# Tuning an antibody against an HMA domain-containing protein

The target is an HMA domain-containing protein from Eubacteriales.

Target sequence: MVIGEITLDIDEENKISLQQILGQLEGILQYQLKHRDVIVFYDSQRISYDQILETALQANYHISRFYVTEEEC

Starting antibody Fv, numbered sequentially along each chain: VH: QVQLVQSGAEVKKPGASVKVSCKGSGYTFTDAYMHWVRQAPGQRLEWIGEIDPELGTAYYNQKFKGRVTLTVDISASTAYMELSSLRSEDTAVYYCARLLTLEYFLKALDVWGQGTLVTVSS VL: DVVMTQSPLSLPVTPGEPASISCRSSQSLYLLLGRNYLNWYLQKPGQSPQLLIYGASKRFSGVPDRFSGSGSGTDFTLKISRVEAEDVGVYYCMQDFSDVDTFGQGTKVEIK

In silico complex, binder last:
């Protein structure tokens, strides 16, 4: 399994709604909020980080930076 | 050798403000968040807040929100913490500390300044 | 805020003997892939804090191997296999899982 981690740096304060939206996607393993960061762990064989980004953008979140790493288990 | 050097001790009266400086050297200043932590006599360490030196965006412990302002001067590689409306309870040693990102996005305060004693007395 | 509770608060030790310090958090600090957002710091007398352990169990560079950290979730332990005179000071656990970083009360280790 290749576990991906994407960190989203977003400007909006309503991160709870984004968390709910992302949590409905197949392949999301865990997420955490820290300050302006939304950290999402995903199974890269079930979902890509591009799909995660697109979902956030379609929900009208402004993402100022993002970082992606993927690690084999 | 990464080093953080803070400004000297301050004595203030209640109601005044204090501004503590923290100069970083030995690393690219904008690569790491700067944290501020204080320690009153005989008390535990208490987190004040953090600042992203690249963007200038600060995040505060709600306990201090409205009285603390964190800023940076990138050209001087210096972070500042200003605490206003001082009370006797604000008497403490104030530390700056650099946040290092380690493997697996673990983070820790790896380098600390020497501390700045701020005494608030009437 | 996540409350960090250390025990004991005072730990007199004989040089060469082991020491063990407990830290408990009011909520889990665990994240996927075995990550725990729990750090240990030592503040020697008259000095600034210094990093010992990050991620609950990982020794920071330059820290002697007599220091080890363990635990997960809400229960964490710092062990010193053989206490030396230079190990005296106050040990703090700290979490950076939540938006507000918090420290334990501190455990003062001293030679008896």
């Amino acid at each position: 399994m290749v576990i991906g981690e994407i960190t989203l740096d977003i400007d909006e304060e309503n991160k709870i709604s984004l968390q709910q939206i992302l949590g409905q996607l197949e392949g999301i393993l865990q997420y955490q909020l820290k300050h302006r960061d939304v950290i999402v762990f995903y199974d890269s064989q079930r979902i890509s980080y591009d799909q995660i980004l697109e979902t956030a953008l379609q929900a009208n979140y402004h993402i100022s930076r993002f970082y992606v790493t993927e690690e084999e288990c | 050798q990464v080093q953080l050097v803070q400004s000297g001790a301050e004595v203030k009266k209640p109601g005044a403000s204090v501004k503590v400086s923290c100069k970083g050297s030995g690393y690219t200043f904008t690569d790491a968040y700067m944290h501020w932590v204080r320690q009153a006599p005989g008390q535990r360490l208490e987190w004040i807040g953090e600042i992203d030196p690249e963007l200038g965006t600060a995040y505060y412990n709600q306990k201090f929100k409205g009285r603390v302002t964190l800023t940076v001067d990138i050209s001087a590689s210096t972070a500042y913490m200003e605490l206003s409306s001082l009370r006797s309870e604000d008497t403490a040693v104030y530390y700056c500390a650099r946040l290092l990102t380690l493997e697996y996005f673990l983070k820790a305060l790896d380098v600390w300044g020497q501390g700045t004693l701020v005494t608030v007395s009437s | 805020d996540v409350v960090m509770t250390q025990s004991p608060l005072s730990l007199p030790v004989t040089p060469g003997e082991p020491a063990s310090i407990s830290c408990r958090s009011s909520q889990s600090l665990y994240l996927l892939l075995g990550r725990n957002y729990l750090n240990w710091y030592l503040q020697k007398p008259g000095q600034s804090p210094q990093l010992l352990i990050y991620g609950a169990s990982k020794r920071f560079s330059g820290v002697p191997d007599r220091f080890s950290g363990s635990g997960s979730g809400t229960d964490f332990t710092l062990k010193i296999s053989r206490v030396e005179a230079e190990d005296v000071g106050v040990y703090y656990c700290m979490q950076d899982f939540s938006d507000v970083d918090t420290f334990g009360q501190g455990t003062k280790v001293e030679i008896k």

All structures and binding outcomes here are computed predictions, and none has been measured.

## Candidate 1

Is isoleucine in place of VL Leu32 predicted to strengthen or weaken binding?

Result: Neither; predicted binding stays about the same.

In CDR-L1, leucine rests against target Leu29 and makes a backbone hydrogen bond to Gln30. Its isomer keeps both contacts and adds packing against target Ile3, Gln30 and Phe41, without apparent benefit. The starting design remains the template, the best design so far.

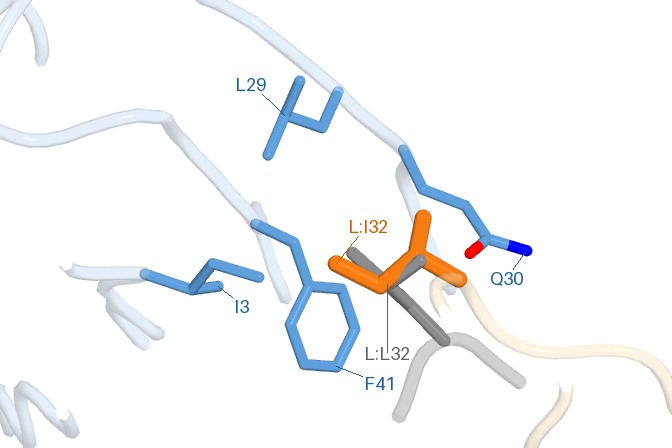
Isoleucine (orange) in place of VL Leu32 (gray), with target Ile3, Leu29, Gln30 and Phe41 (blue). These views use one predicted model apiece and draw its polar contacts as dashes; the discussion ignores those that don't recur across predictions.

## Candidate 2

If we introduce valine in place of VH Glu54, glutamine in place of VH Tyr59 and glycine in place of VL Leu31, should we expect improvement?

Result: No, expect a decline.

The original glutamate forms a salt bridge with target Arg65, the tyrosine lies against target His35 and Arg36, and the leucine meets target Gln30 and Phe41. Losing these side chains plausibly hurts, but the variant cannot be placed reliably on the target, so its contacts are unknown.

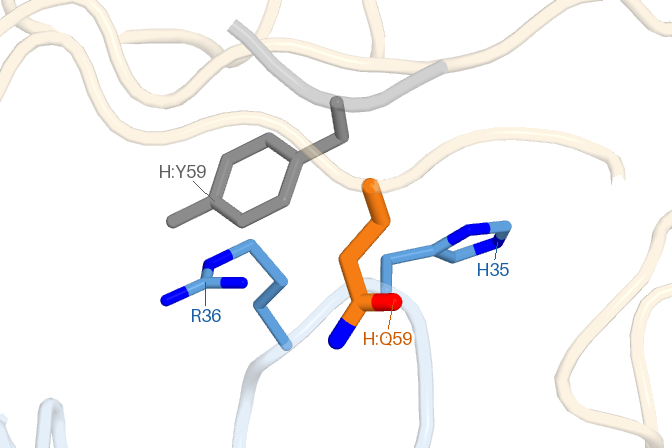
Glutamine in place of VH Tyr59, with target His35 and Arg36.

## Candidate 3

With leucine in place of VL Phe97, is the antibody expected to keep, gain or lose binding?

Result: It is expected to gain binding.

This CDR-L3 position trades a backbone hydrogen bond to target Gln32 for packing against it, and the antibody shifts. VH Tyr33 and VH Thr57 reach target Arg36, VH Phe105 exchanges target Glu5 for Tyr67, and VL Asp101 loses its salt bridge to target Lys34. The smaller side chain may permit a better overall fit. The mutation joins the template.

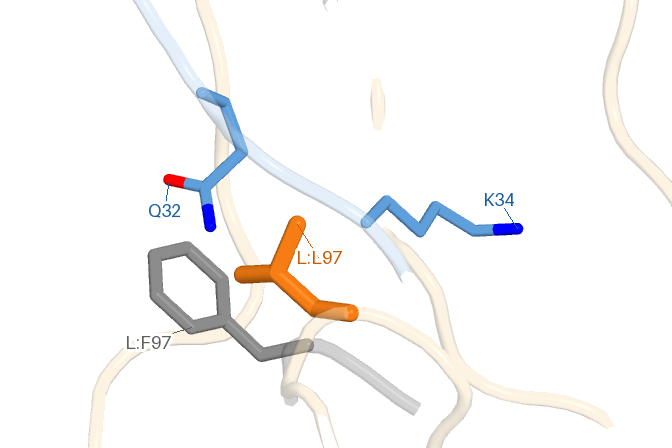
Leucine in place of VL Phe97, with target Gln32 and Lys34.

## Candidate 4

What is the predicted outcome of lysine in place of VH Tyr33, glutamate in place of VH Lys107 and threonine in place of VL Ser98?

Result: An improvement in predicted binding.

The charge reversal at VH 107, in CDR-H3, replaces a salt bridge to target Asp37 with one to target Lys34. VH 33 gives up hydrogen bonds to target Asp9 and Arg36, while VL 98 only grazes the target before and after. Elsewhere, VL Asp99 gains a salt bridge to target Lys15. Pairing acids with these lysines may explain the gain, though no single mutation can claim it. All three are carried forward.

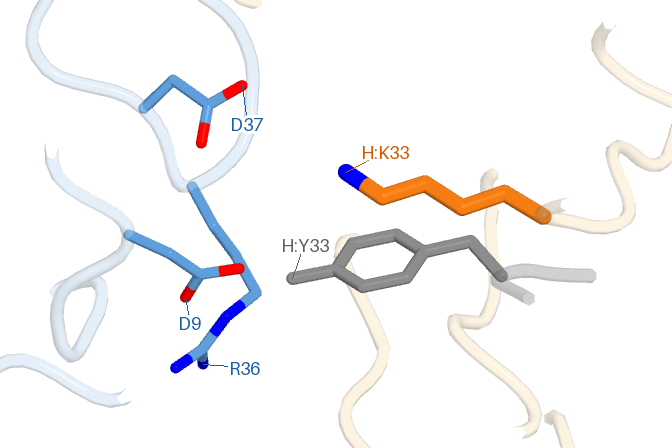
Lysine in place of VH Tyr33, with target Asp9, Arg36 and Asp37.

## Candidate 5

How would you rate tyrosine in place of VL Leu32, lysine in place of VL Leu33 and alanine in place of VL Asp101?

Result: Harmful, according to the prediction.

The tyrosine still packs but lacks leucine's backbone hydrogen bond to target Gln30. The lysine keeps target Ile3 while losing Phe41 and Glu71, and alanine cannot reproduce aspartate's hydrogen bond to target His35. VH Glu50 also loses its bond to that histidine. Any of these losses could contribute, and the template stands.

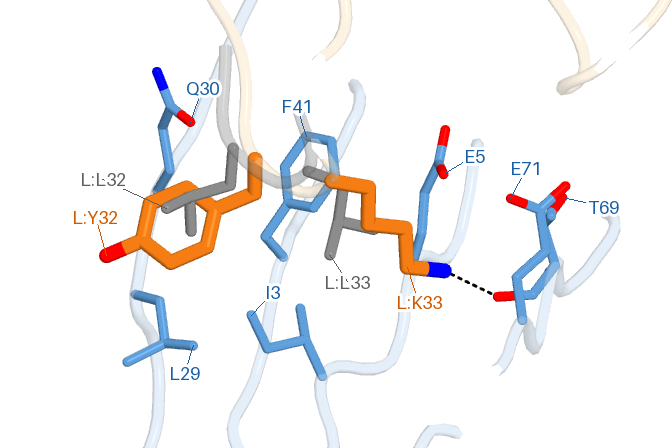
Lysine in place of VL Leu33 and tyrosine in place of VL Leu32, with target Ile3, Leu29, Gln30, Phe41 and Glu71.

## Candidate 6

Is the variant with threonine in place of VH Ala58 predicted to bind worse?

Result: No, it is predicted to bind better.

Both side chains at this CDR-H2 position merely brush target Arg36, so the contacts do not explain the gain. The threonine enters the template.

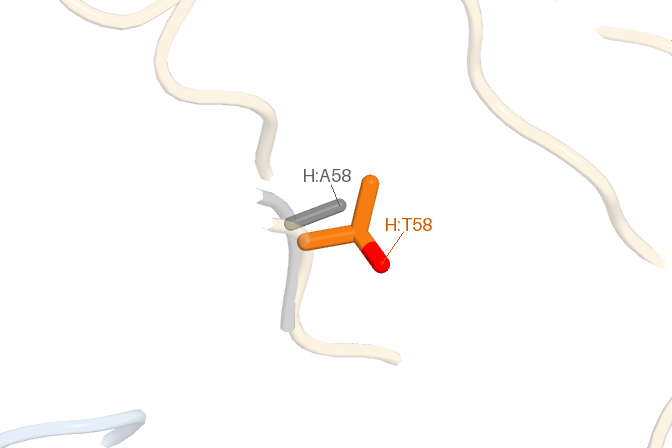
Threonine in place of VH Ala58, with no target residue near enough to show.

## Candidate 7

Is arginine in place of VH Thr101 predicted to strengthen or weaken binding?

Result: Predicted to weaken it.

This CDR-H3 threonine has no consistent target contact, and arginine only skims target Tyr67. Meanwhile, VL Leu33 exchanges target Phe41 for Cys73. A long, charged side chain without an acidic partner may disturb the fit while offering little in return. The template keeps threonine.

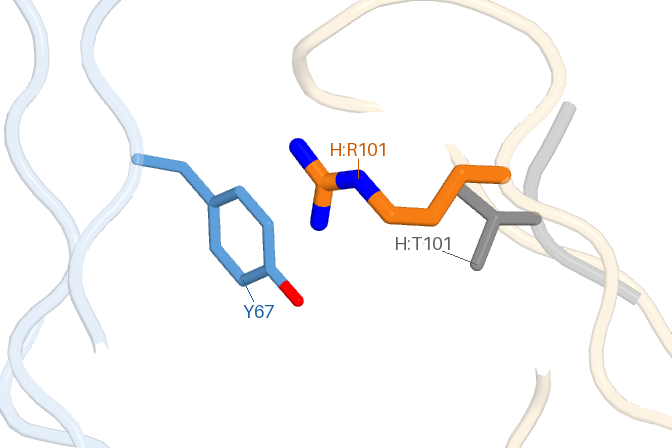
Arginine in place of VH Thr101, with target Tyr67.

## Candidate 8

If we introduce isoleucine in place of VL Leu32, lysine in place of VL Leu97 and serine in place of VL Thr98, should we expect improvement?

Result: No, expect weaker binding.

Lysine retains the backbone hydrogen bond to target Gln32 but loses leucine's packing there. Isoleucine trades packing on target Gln30 for Ile3, serine stays marginal, and VL Leu33 loses target Phe41 and Glu71. Isoleucine alone is neutral on the starting template, which casts suspicion on the lysine without isolating it. None is kept.

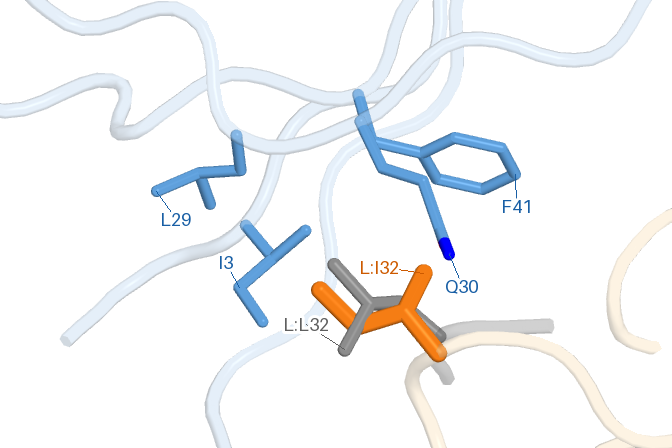
Isoleucine in place of VL Leu32, with target Ile3, Leu29, Gln30 and Phe41.

## Candidate 9

With aspartate in place of VH Glu50, is the antibody expected to keep, gain or lose binding?

Result: It is expected to lose a great deal.

This CDR-H2 glutamate both hydrogen-bonds to target His35 and packs against it. Aspartate, a methylene shorter, keeps only the bond. VH Tyr59 also loses target Glu12, and VL Asp99 its salt bridge to target Lys15. Since the charge is unchanged, reach seems to matter. Glutamate stays.

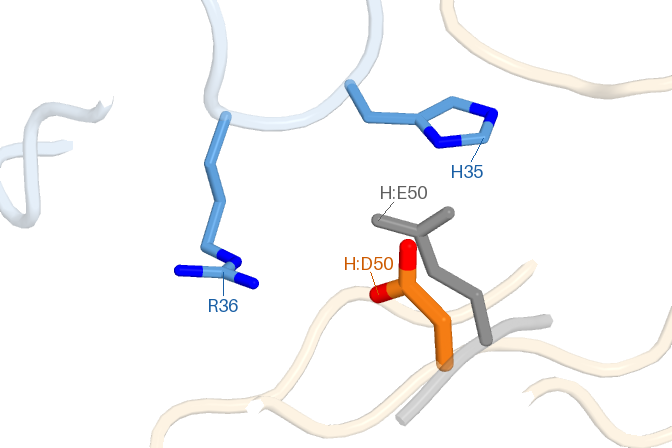
Aspartate in place of VH Glu50, with target His35 and Arg36.

## Candidate 10

What is the predicted outcome of tyrosine in place of VH Lys33, alanine in place of VL Leu33 and lysine in place of VL Arg35?

Result: A large reduction in predicted binding.

Tyrosine recovers its hydrogen bond to target Asp9. However, alanine gives up leucine's packing on target Ile3, Phe41 and Glu71. Arginine's broad guanidinium group pairs with both target Glu5 and Glu71, whereas lysine holds only Glu5. The CDR-L1 losses are plausible causes, though the mutations' effects cannot be separated. The template is unchanged.

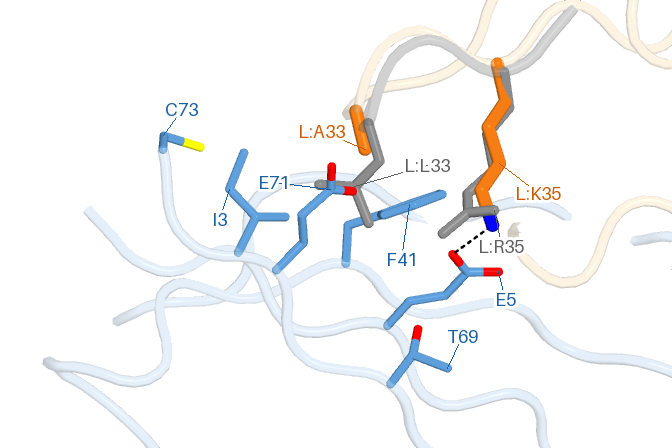
Alanine in place of VL Leu33 and lysine in place of VL Arg35, with target Ile3, Glu5, Phe41 and Glu71.

## Candidate 11

How would you rate aspartate in place of VL Tyr37?

Result: Harmful to modelled binding.

The CDR-L1 tyrosine lightly touches target Glu5 and Lys34, and aspartate makes no lasting contact. Its neighbours suffer: VL Leu33 loses target Phe41, and VL Arg35 loses its salt bridge to target Glu71. The ring may help position the loop, and it stays in the template.

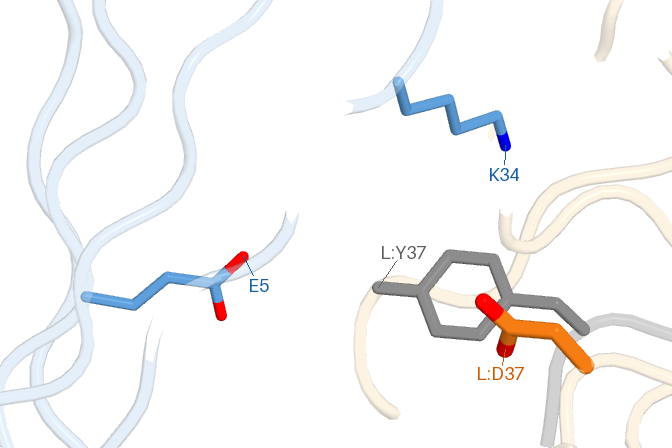
Aspartate in place of VL Tyr37, with target Glu5 and Lys34.

## Candidate 12

Is the variant with lysine in place of VH Tyr59 predicted to bind worse?

Result: Yes, predicted binding is far worse.

The CDR-H2 tyrosine spreads across target Glu12, His35 and Arg36, while lysine covers only His35. The salt bridge from VL Asp99 to target Lys15 also disappears. A broad, neutral ring probably suits this patch better than a flexible positive side chain near an arginine. Tyrosine is retained.

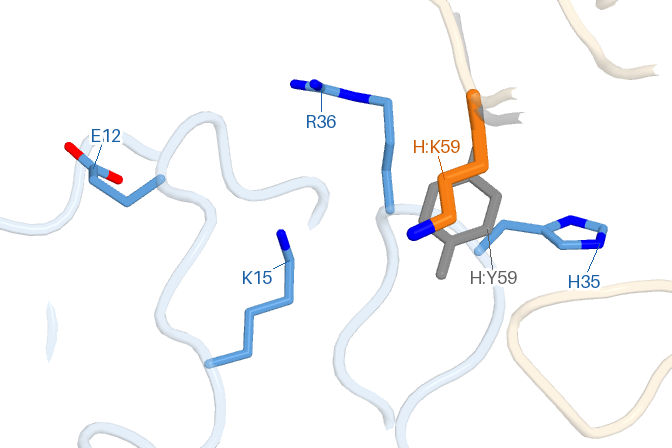
Lysine in place of VH Tyr59, with target Glu12, Lys15, His35 and Arg36.

## Candidate 13

Is leucine in place of VH Glu107 predicted to strengthen or weaken binding?

Result: Predicted to weaken it.

Glutamate's salt bridge with target Lys34 gives way to a glancing contact from uncharged leucine. With no other contacts changing, this suggests that the charge pair itself is useful. The template keeps glutamate.

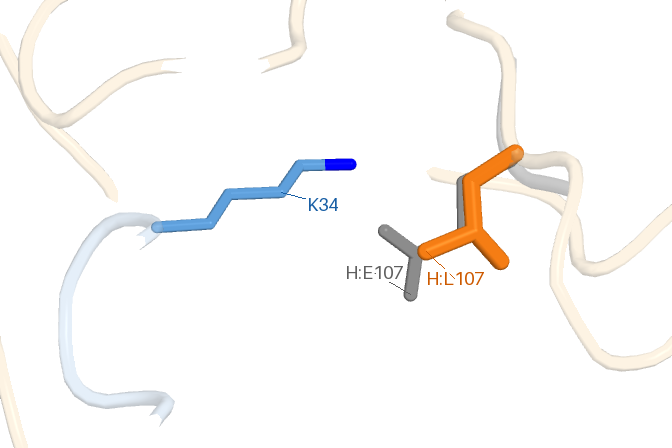
Leucine in place of VH Glu107, with target Lys34.

## Candidate 14

If we introduce glutamine in place of VL Tyr37, glutamate in place of VL Leu97 and glutamine in place of VL Asp99, should we expect improvement?

Result: No, expect a steep decline.

VL 37 remains peripheral, and VL 97 keeps its backbone bond to target Gln32 but stops packing there. Neutral VL Gln99 gains contact with target Leu33 yet forfeits the salt bridge to Lys15. VL Leu31 and VL Leu33 both leave target Phe41. Lost packing and charge pairing may share the blame, and the template stands.

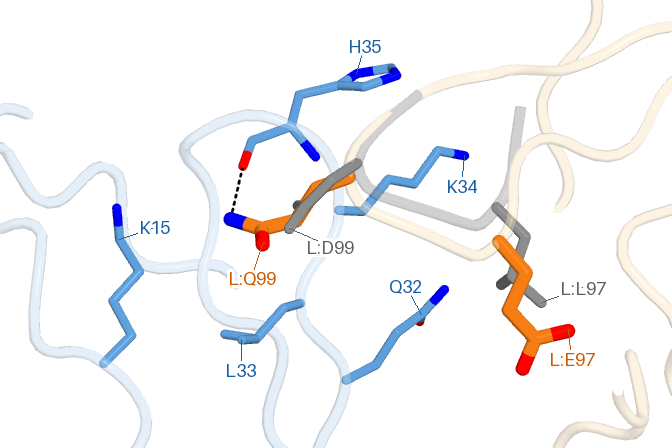
Glutamine in place of VL Asp99 and glutamate in place of VL Leu97, with target Lys15, Gln32, Leu33, Lys34 and His35.

## Candidate 15

With lysine in place of VL Leu31, is the antibody expected to keep, gain or lose binding?

Result: A large loss is expected.

This CDR-L1 leucine sits against target Gln32 and Phe41. Lysine instead meets target Gln30 and hydrogen-bonds to the backbone of target Tyr31, while VL Leu33 loses target Phe41 and Glu71. The new bond apparently cannot repay the lost hydrophobic packing. Leucine stays.

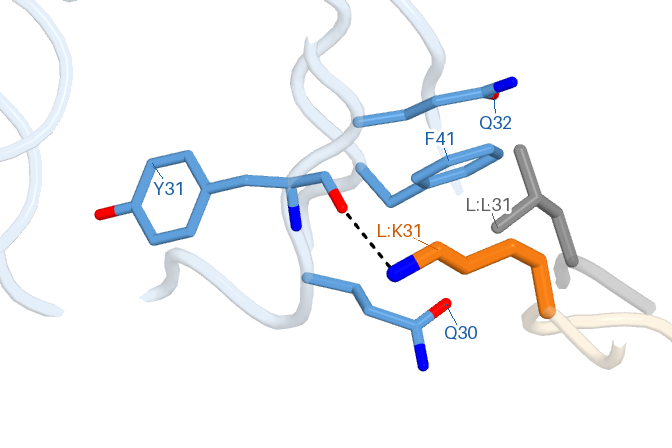
Lysine in place of VL Leu31, with target Gln30, Tyr31, Gln32 and Phe41.

## What this target wants from a binder

The best design is candidate 6, which differs from the start by VH Lys33, VH Thr58, VH Glu107, VL Leu97 and VL Thr98. It is predicted to bind far better than the starting antibody, with moderate confidence in the modelled interface.

Final sequence: VH: QVQLVQSGAEVKKPGASVKVSCKGSGYTFTDAKMHWVRQAPGQRLEWIGEIDPELGTTYYNQKFKGRVTLTVDISASTAYMELSSLRSEDTAVYYCARLLTLEYFLEALDVWGQGTLVTVSS VL: DVVMTQSPLSLPVTPGEPASISCRSSQSLYLLLGRNYLNWYLQKPGQSPQLLIYGASKRFSGVPDRFSGSGSGTDFTLKISRVEAEDVGVYYCMQDLTDVDTFGQGTKVEIK

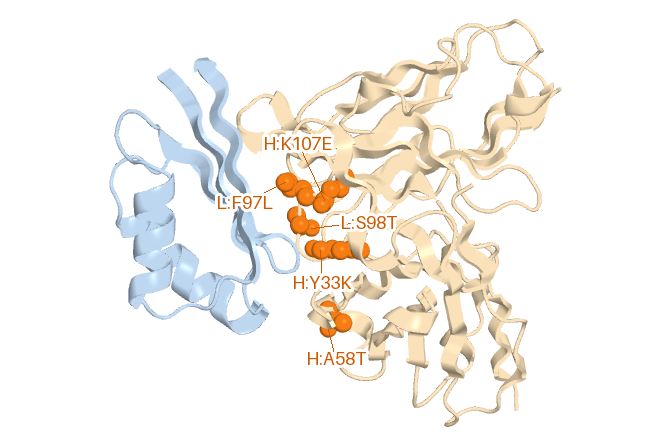
The final complex, with the target pale blue, the binder pale orange and side chains that differ from the start as orange spheres.

Against the target's strands, the predictions favor aliphatic side chains. Leucines at VL 31, 32 and 33 cover target Ile3, Leu29 and Phe41, with isoleucine tolerated at VL 32 in the starting design. Beside target Gln32, VL 97 does better with leucine than phenylalanine. At the target's His35 and Arg36 loop, the predictions favor the reach of VH Glu50 and the ring of VH Tyr59.

Around these patches, the favored design matches charges: VH Glu107 and VL Asp96 with target Lys34, VL Asp99 with target Lys15, VH Asp52 and VH Glu54 with target Arg65, and VL Arg35 with target Glu5 and Glu71. Of these, only VH Glu107 is tested alone.

The predictions argue against putting charges at the packing positions, shortening VH Glu50, or assuming that residues with little target contact, such as VL Tyr37 and VH Thr101, can be changed freely.